# Design review of a nanobody against a bacterial four helix bundle protein

The target was a four helix bundle protein from bacteria. The site lay on two helical stretches, one near each end of the chain.

Target sequence: MLEVVEDRKALSFEDLEVWQKSFAASIVVHKQSLLFPKMEQYALADQIRRASKSICANIAEGFVKQRMSRAEFKRFLSMALGSANEMLVWLKYCLELKYIDDDLCQSLASEYSSICKMLNVLHTKA

Starting nanobody (VHH) sequence: EVQLVESGGGLVQAGGSLRLSCVASGIDIKYAVLAWYRQPPGNERDWVATILSDNINYADSVKGRFTVSRDNAKNTLYLQMNSLEPEDTATYYCWDYANMIWGQGTLVTVSS

The predicted pose of the binder on its target:
């Protein structure tokens, strides 16, 4: 069951807590990735930007489709979960390579862990 | 427009406590990625703590003495500072990572 209020205004994907958390984190990831070494702009920086934004996009698409197909909803949630787990891997590289300050990197990793848990719960209940 | 306004600074004796506030407007603090930084006199800004959703991480120098919290209804971030030391003397700033905006700062002076 989604955590959003059930009236028509409250049924936008933007009302979903997991989407809001994913979006806020993705903006920070984007801005941090611009500071990575130039060589990484075509490698890790590009990957981390794509993965973090894919979470948001897949949640939004799954949300739109949930009334039409439970299977499609679950499929998009699985893709979002995959991208969230991918972020955990990329953040380990960011920490080790010192591309993101340790404090912020730790905060981001904890946030993506929480997002993974929320997506798994939504997927299970769908 | 996003704005961050800090308050609560002042003069306090070593061992004392203060609570700083950062009132946000133009953003929903509940999901914002915010931090407290401090700038000791004549020095660069040092990271103090970051809050991202339910996750709060602290600099080693303040861990156990400082506590971050927020009041979503008041759209306000707090920094509770206990067991203050003269080394905690600084201007304290609130920072929003997403909008890359600082507050104006609030001065904390810890006298021995």
């Amino acid at each position: 069951m989604l955590e959003v209020v059930e009236d028509r205004k409250a049924l936008s994907f933007e009302d979903l807590e997991v989407w809001q958390k994913s979006f806020a984190a993705s903006i920070v990831v984007h801005k941090q990735s611009l500071l990575f070494p130039k060589m990484e702009q075509y490698a890790l920086a590009d990957q981390i930007r794509r993965a973090s934004k894919s979470i948001c996009a897949n949640i939004a698409e799954g949300f739109v489709k949930q009334r039409m197909s439970r299977a499609e909803f679950k499929r998009f949630l699985s893709m979002a979960l995959g991208s969230a787990n991918e972020m955990l891997v990329w953040l380990k590289y960011c920490l080790e390579l010192k591309y993101i300050d340790d404090d912020l990197c730790q905060s981001l990793a904890s946030e993506y862990s929480s997002i993974c848990k929320m997506l798994n719960v939504l997927h299970t209940k769908a | 427009e996003v704005q961050l306004v800090e308050s609560g600074g002042g003069l306090v004796q070593a061992g004392g406590s203060l609570r700083l506030s950062c009132v946000a407007s133009g953003i929903d603090i509940k999901y914002a990625v915010l931090a407290w930084y401090r700038q000791p006199p004549g020095n660069e800004r040092d990271w103090v703590a970051t809050i991202l959703s339910d996750n709060i991480n602290y600099a080693d120098s303040v861990k156990g003495r400082f506590t971050v919290s927020r009041d979503n209804a008041k759209n306000t971030l707090y920094l509770q500072m206990n067991s203050l030391e003269p080394e905690d003397t600084a201007t304290y700033y609130c920072w929003d990572y997403a909008n890359m905006i600082w507050g104006q700062g609030t001065l904390v002076t810890v006298s021995s």

The site included target residues from E17 to Q32 and from D103 to S114. Numbering is sequential along each chain and follows no antibody scheme. All structures and binding outcomes here came from computational prediction, not from measurement. Each variant was made from, and compared with, the best design so far, called the reference.

## 1. N57S

Serine replaced binder N57 in CDR2, whose contacts were unknown because the starting design could not be placed reliably on the target. The edit was predicted to be neutral and was dropped. The placement remained uncertain with the smaller polar side chain.

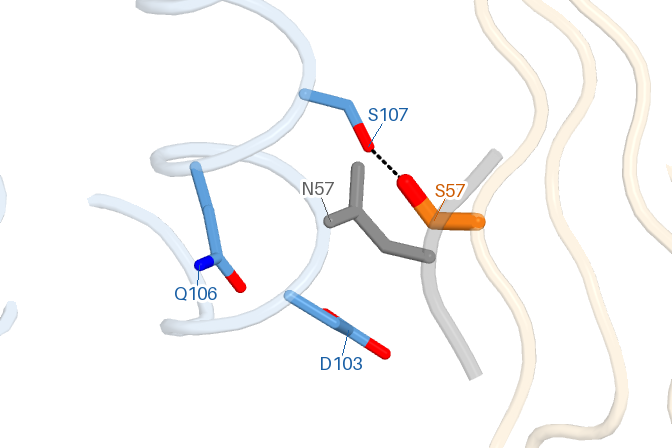
N57S with target D103, Q106 and S107, showing the old side chain in gray, the new one in orange and target residues in blue. These views use one predicted model apiece and draw its polar contacts as dashes; the text goes by what most predictions agree on, which may be fewer bonds.

## 2. T50L

Binder T50 in CDR2, also without assignable contacts, became leucine. The modelled interaction got stronger, and this variant became the reference. L50 rested against target L104, suggesting that a hydrophobic contact between the leucines helped settle the nanobody on the helix.

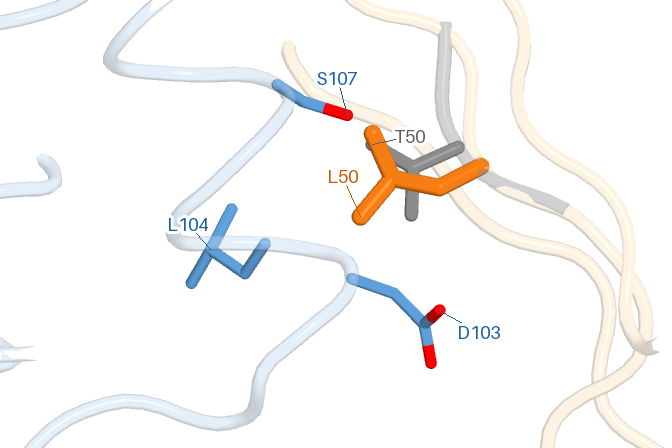
T50L with target D103, L104 and S107.

## 3. N57R

Binder N57, which now hydrogen-bonded to target S107, was changed to arginine. The calculation favored the edit, and it was carried forward. R57 lay against target D103 and Q106 and hydrogen-bonded to Q106, probably helped by its longer reach and several donor groups.

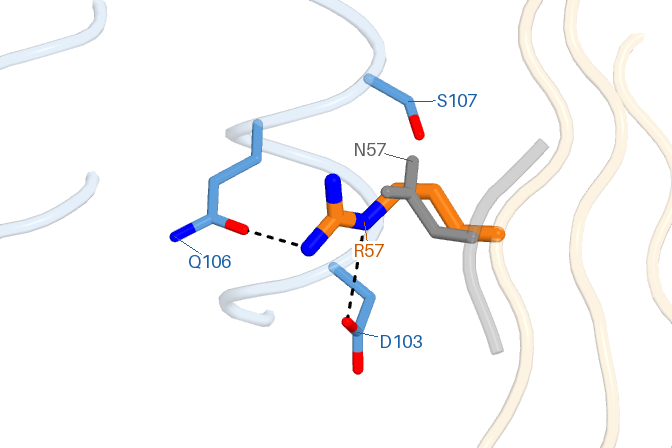
N57R beside target D103, Q106 and S107.

## 4. R57K

Lysine replaced binder R57, which touched target D103 and hydrogen-bonded to Q106. The variant was expected to be a weaker binder and was set aside. K57 touched target Q106 and S107 but made no hydrogen bond, so positive charge alone appeared insufficient.

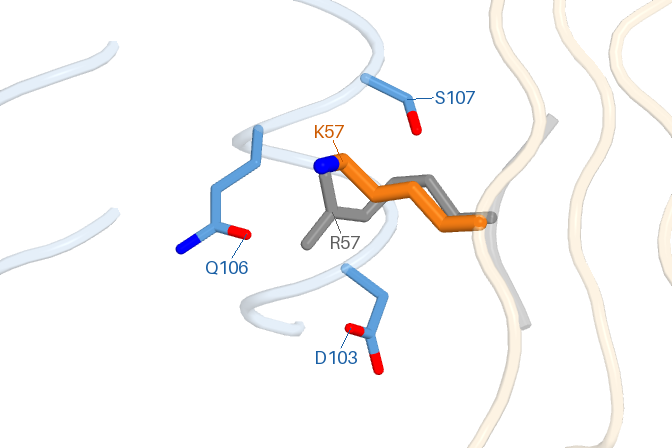
R57K with target D103, Q106 and S107.

## 5. K30R

Binder K30 in CDR1, which had no persistent contact with the target, became arginine. The calculation showed no clear preference, and lysine stayed. R30 also found no lasting partner, consistent with a position outside the interface.

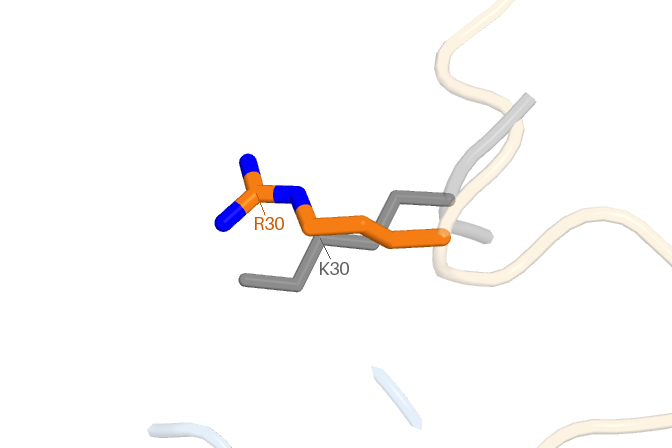
K30R, with no target residue near enough to be drawn.

## 6. V33F

Phenylalanine replaced binder V33, a CDR1 residue resting against target V28. The edit was predicted to be strongly deleterious and was not kept. The nanobody could no longer be placed reliably, perhaps because the ring lacked room among the side chains surrounding it in this reference.

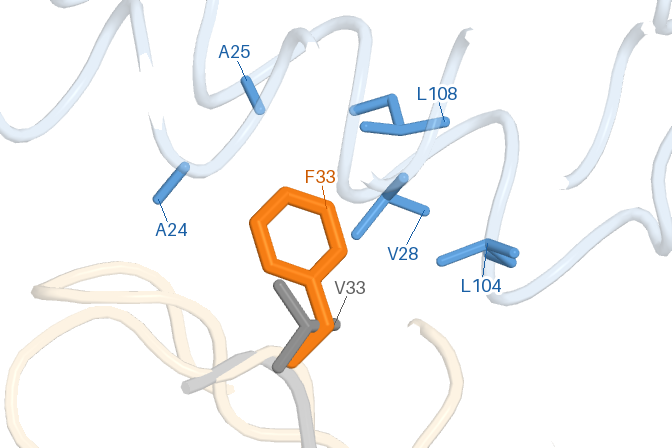
V33F among target A24, A25, V28, L104 and L108.

## 7. L52F

Binder L52 in CDR2, which touched target S107, L108 and E111, became phenylalanine. The modelled interaction got much weaker, and leucine was retained. No dependable binding geometry emerged; a rigid aromatic ring may have been too bulky so close to the helix.

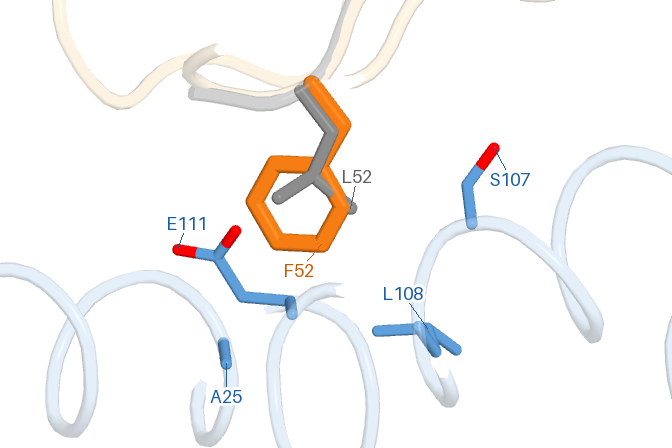
L52F with target A25, S107, L108 and E111.

## 8. N55L

Leucine replaced binder N55, a CDR2 residue that only grazed target S107 and S110. The calculation strongly disfavored the edit, and it was dropped. The binding mode became uncertain, which such marginal contacts did not explain. Asparagine may have supported the shape of the loop.

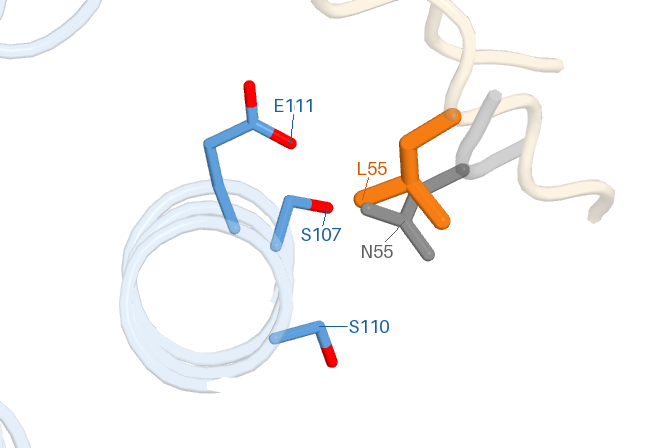
N55L near target S107, S110 and E111.

## 9. R57M

Binder R57, in contact with target D103 and hydrogen-bonded to Q106, became methionine. The edit was predicted to destabilize the complex, so arginine stayed. M57 touched target D103, Q106 and S107, and binder W47 gained a hydrogen bond to D103. As with lysine, the hydrogen bond to Q106 was missing, a plausible common cause.

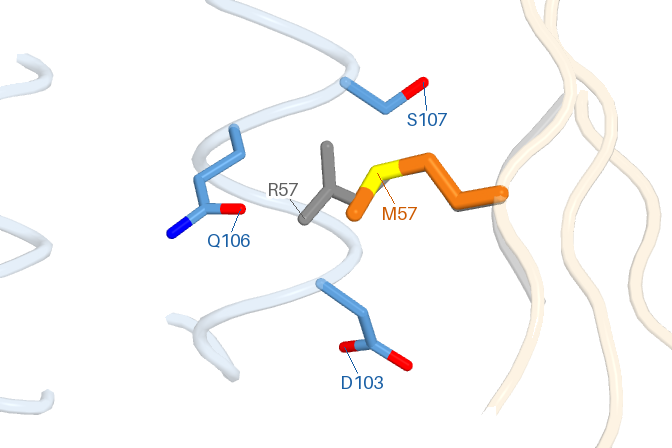
R57M beside target D103, Q106 and S107.

## 10. Y97R

Arginine replaced binder Y97 in CDR3, which lay against target V28 and L104. The variant was expected to be a much weaker binder and was discarded.

The nanobody shifted, with R97 touching target Q32 and L104 and forming a salt bridge to D101. Binder Y31 traded target Q20 for F23 and A24, and binder V33 reached target L104. Binder L50 lost target L104, and binder S53 lost its hydrogen bond to target K21. The salt bridge apparently could not offset removing an aromatic ring from a hydrophobic patch.

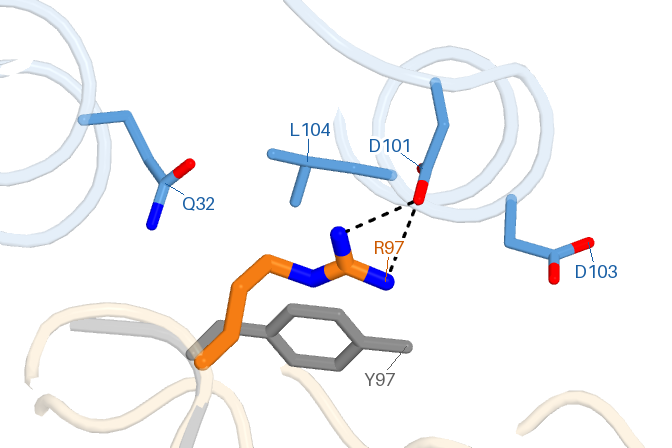
Y97R with target Q32, D101, D103 and L104, the old binder laid onto the new pose.

## 11. V33F+L52T+I56L

Three binder positions changed together: V33 had touched target V28, L52 had touched target S107, L108 and E111, and I56 had no lasting contact. The combination was predicted to be strongly beneficial and became the reference.

F33 spanned both helices, contacting target A25, V28, L108 and E111. T52 hydrogen-bonded to target E111, while L56 still had no steady partner. Binder W47 gained a hydrogen bond to target D103, binder L50 a contact with target S107, and binder D54 a salt bridge to target K21. Binder R57 no longer touched target D103.

Since V33F alone had been disfavored, the smaller residue at 52 plausibly made room for the ring, although neither L52T nor I56L was tested separately.

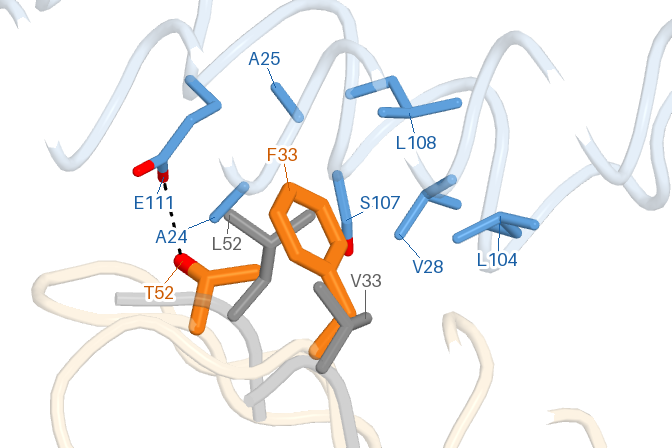
V33F+L52T with target A25, V28, L108, E111 and nearby residues.

## 12. F33V

Binder F33, touching target A25, V28, L108 and E111, was returned to valine. The modelled interaction became far weaker, and phenylalanine was kept. V33 reached only target V28, and a new hydrogen bond from binder N55 to target S107 did not compensate. This isolated the ring's contribution alongside T52 and L56, where it probably filled space between the helices.

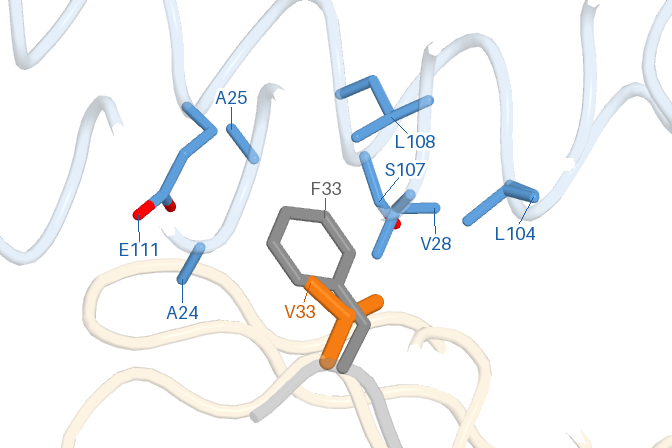
F33V with target A25, V28, L108, E111 and their neighbors.

## 13. L50Y+R57F+Y97M

These edits replaced binder L50, which touched target L104 and S107; binder R57, which engaged target Q106 and S107; and binder Y97, which covered target V28 and L104. Together they were strongly disfavored by the calculation, and the reference stood. No reliable arrangement was found, and the loss could not be assigned to any single edit.

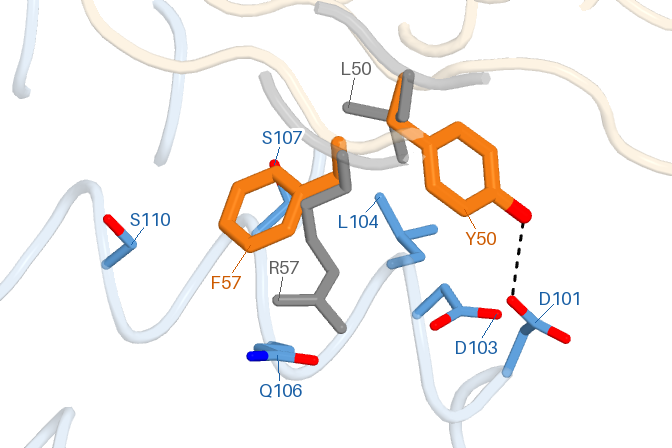
L50Y+R57F with target D101, D103, L104, Q106, S107 and S110.

## 14. Y31F

Phenylalanine replaced binder Y31 in CDR1, which lay along target E17, Q20 and K21. The predicted effect was neutral, so tyrosine remained. F31 kept the same partners, suggesting that the ring supplied the contact and the hydroxyl added little.

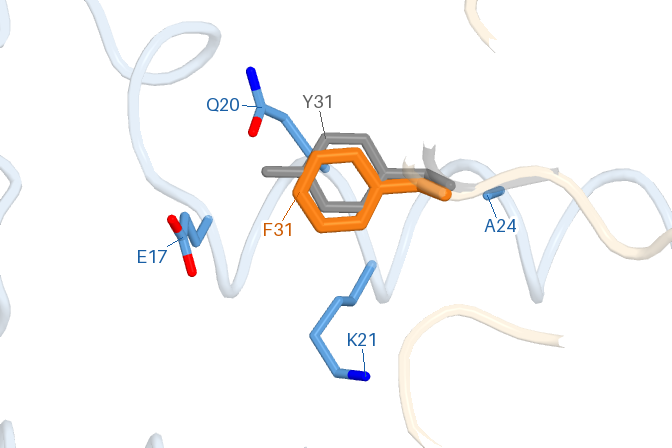
Y31F beside target E17, Q20, K21 and A24.

## 15. L50Q

Binder L50, resting against target L104 and S107, became glutamine. The edit was predicted to destabilize the complex greatly and was dropped. Q50 touched target D103 and hydrogen-bonded to its backbone and to S107, but lost L104. Target E111 also gained packing from binder T52 and a hydrogen bond from the backbone of binder S53. These additions seemingly could not replace the hydrophobic contact, perhaps because burying an amide carries a desolvation cost.

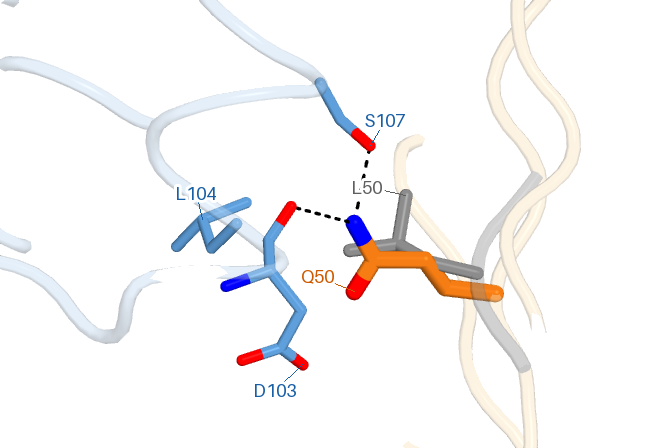
L50Q with target D103, L104 and S107.

## 16. A98Q

Glutamine replaced binder A98 in CDR3, which touched target I27 and hydrogen-bonded through its own backbone to target K31. The modelled interaction was essentially unchanged, and alanine stayed. Q98 preserved both contacts, and both it and binder F33 reached target A24. A backbone hydrogen bond needs no particular side chain, which may explain the tolerance.

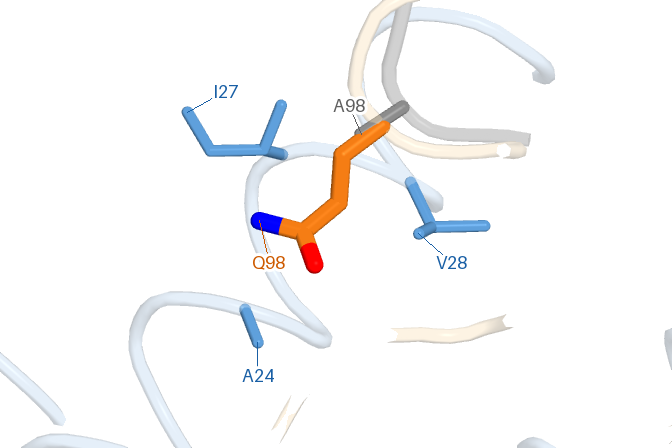
A98Q near target A24, I27 and V28.

## 17. F33V+L50T+R57L

This variant replaced binder F33, which bridged the helices; binder L50, which met target L104 and S107; and binder R57, which hydrogen-bonded to target Q106. It was expected to be a far weaker binder and was not kept. Its position on the target was unresolved. That agreed with earlier losses at these positions, though each edit's share was unknown.

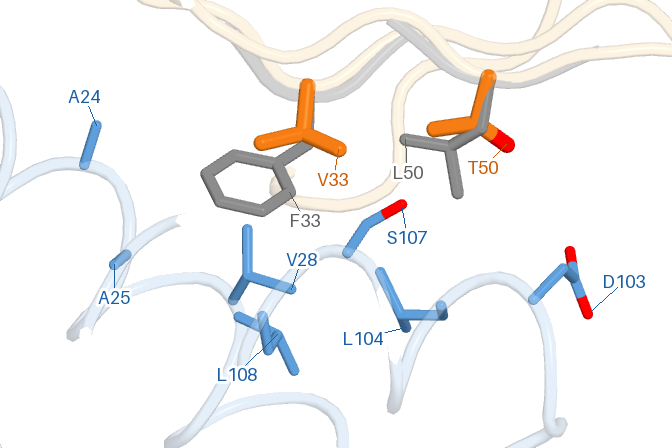
F33V+L50T with target A25, V28, L104, S107 and L108, the variant laid onto the reference pose.

## 18. T52K

Lysine replaced binder T52, a hydrogen-bond partner of target E111. The calculation strongly disfavored the edit, and threonine was retained. Although lysine could in principle pair with glutamate, no dependable pose resulted. As with phenylalanine earlier, the side chain was probably too large for this position.

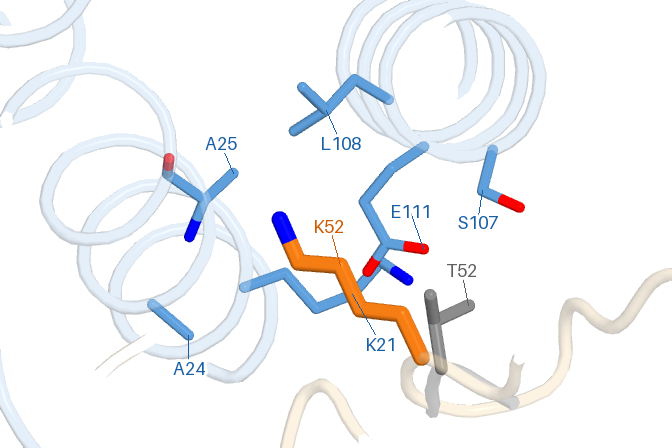
T52K with target K21, S107, L108 and E111, the variant laid onto the reference pose.

## 19. Y31W+F33R+R57Y

The edits replaced binder Y31, which lay along target E17, Q20 and K21; binder F33, which touched target A25, V28, L108 and E111; and binder R57, which engaged target Q106 and S107. The set was predicted to be strongly deleterious and was discarded. The complex could not be modelled with confidence. Placing a charge in the largely hydrophobic space at 33 was a plausible cause, but was not isolated.

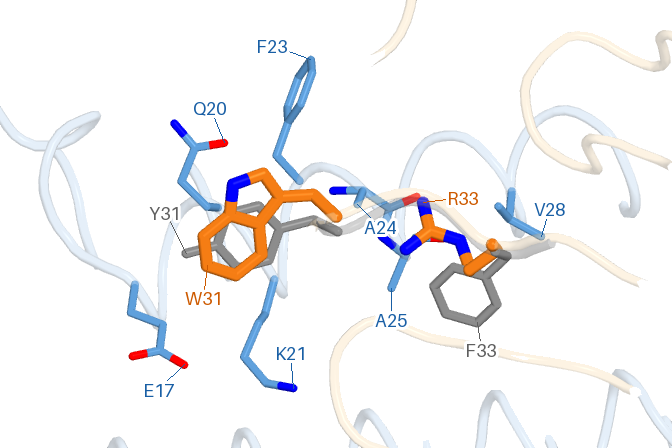
Y31W+F33R with target E17, Q20, K21, A25 and V28, the variant laid onto the reference pose.

## The best design and what the target wants

The best design was variant 11, carrying V33F+T50L+L52T+I56L+N57R relative to the start. It was expected to be a much stronger binder than the starting nanobody, and its interface was predicted with confidence.

Final sequence: EVQLVESGGGLVQAGGSLRLSCVASGIDIKYAFLAWYRQPPGNERDWVALITSDNLRYADSVKGRFTVSRDNAKNTLYLQMNSLEPEDTATYYCWDYANMIWGQGTLVTVSS

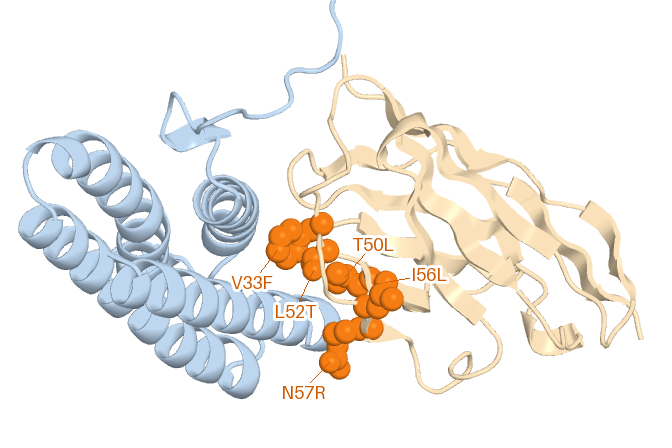
The whole final complex, with the target in pale blue, the binder in pale orange and side chains that differ from the start as orange spheres.

The predictions favored a hydrophobic center: binder F33 between target A25, V28 and L108, binder L50 against target L104, and binder Y97 over target V28 and L104. The ring at 33 was favored only in the company of T52 and L56, most likely because a small residue at 52 left it room while hydrogen-bonding to target E111.

Around that center, the favored design used polar contacts. Arginine was preferred at binder position 57, where it hydrogen-bonded to target Q106. Binder framework residue W47 hydrogen-bonded to target D103, and binder S53 to target K21 and E111. Binder D54 paired with target K21, although it also sat near the like charge of target E111. Binder N55 touched target S110, while binder M100 and the backbone of A98 engaged target K31. The edits K30R, Y31F and A98Q were tolerated without predicted gain.

The predictions argued against polar residues at binder position 50, bulky or long ones at 52, leucine at 55, lysine or methionine at 57, and arginine at 97. Extra hydrogen bonds or a salt bridge did not make up for lost hydrophobic contact with target V28 or L104, and binder positions 33 and 52 appeared best considered together.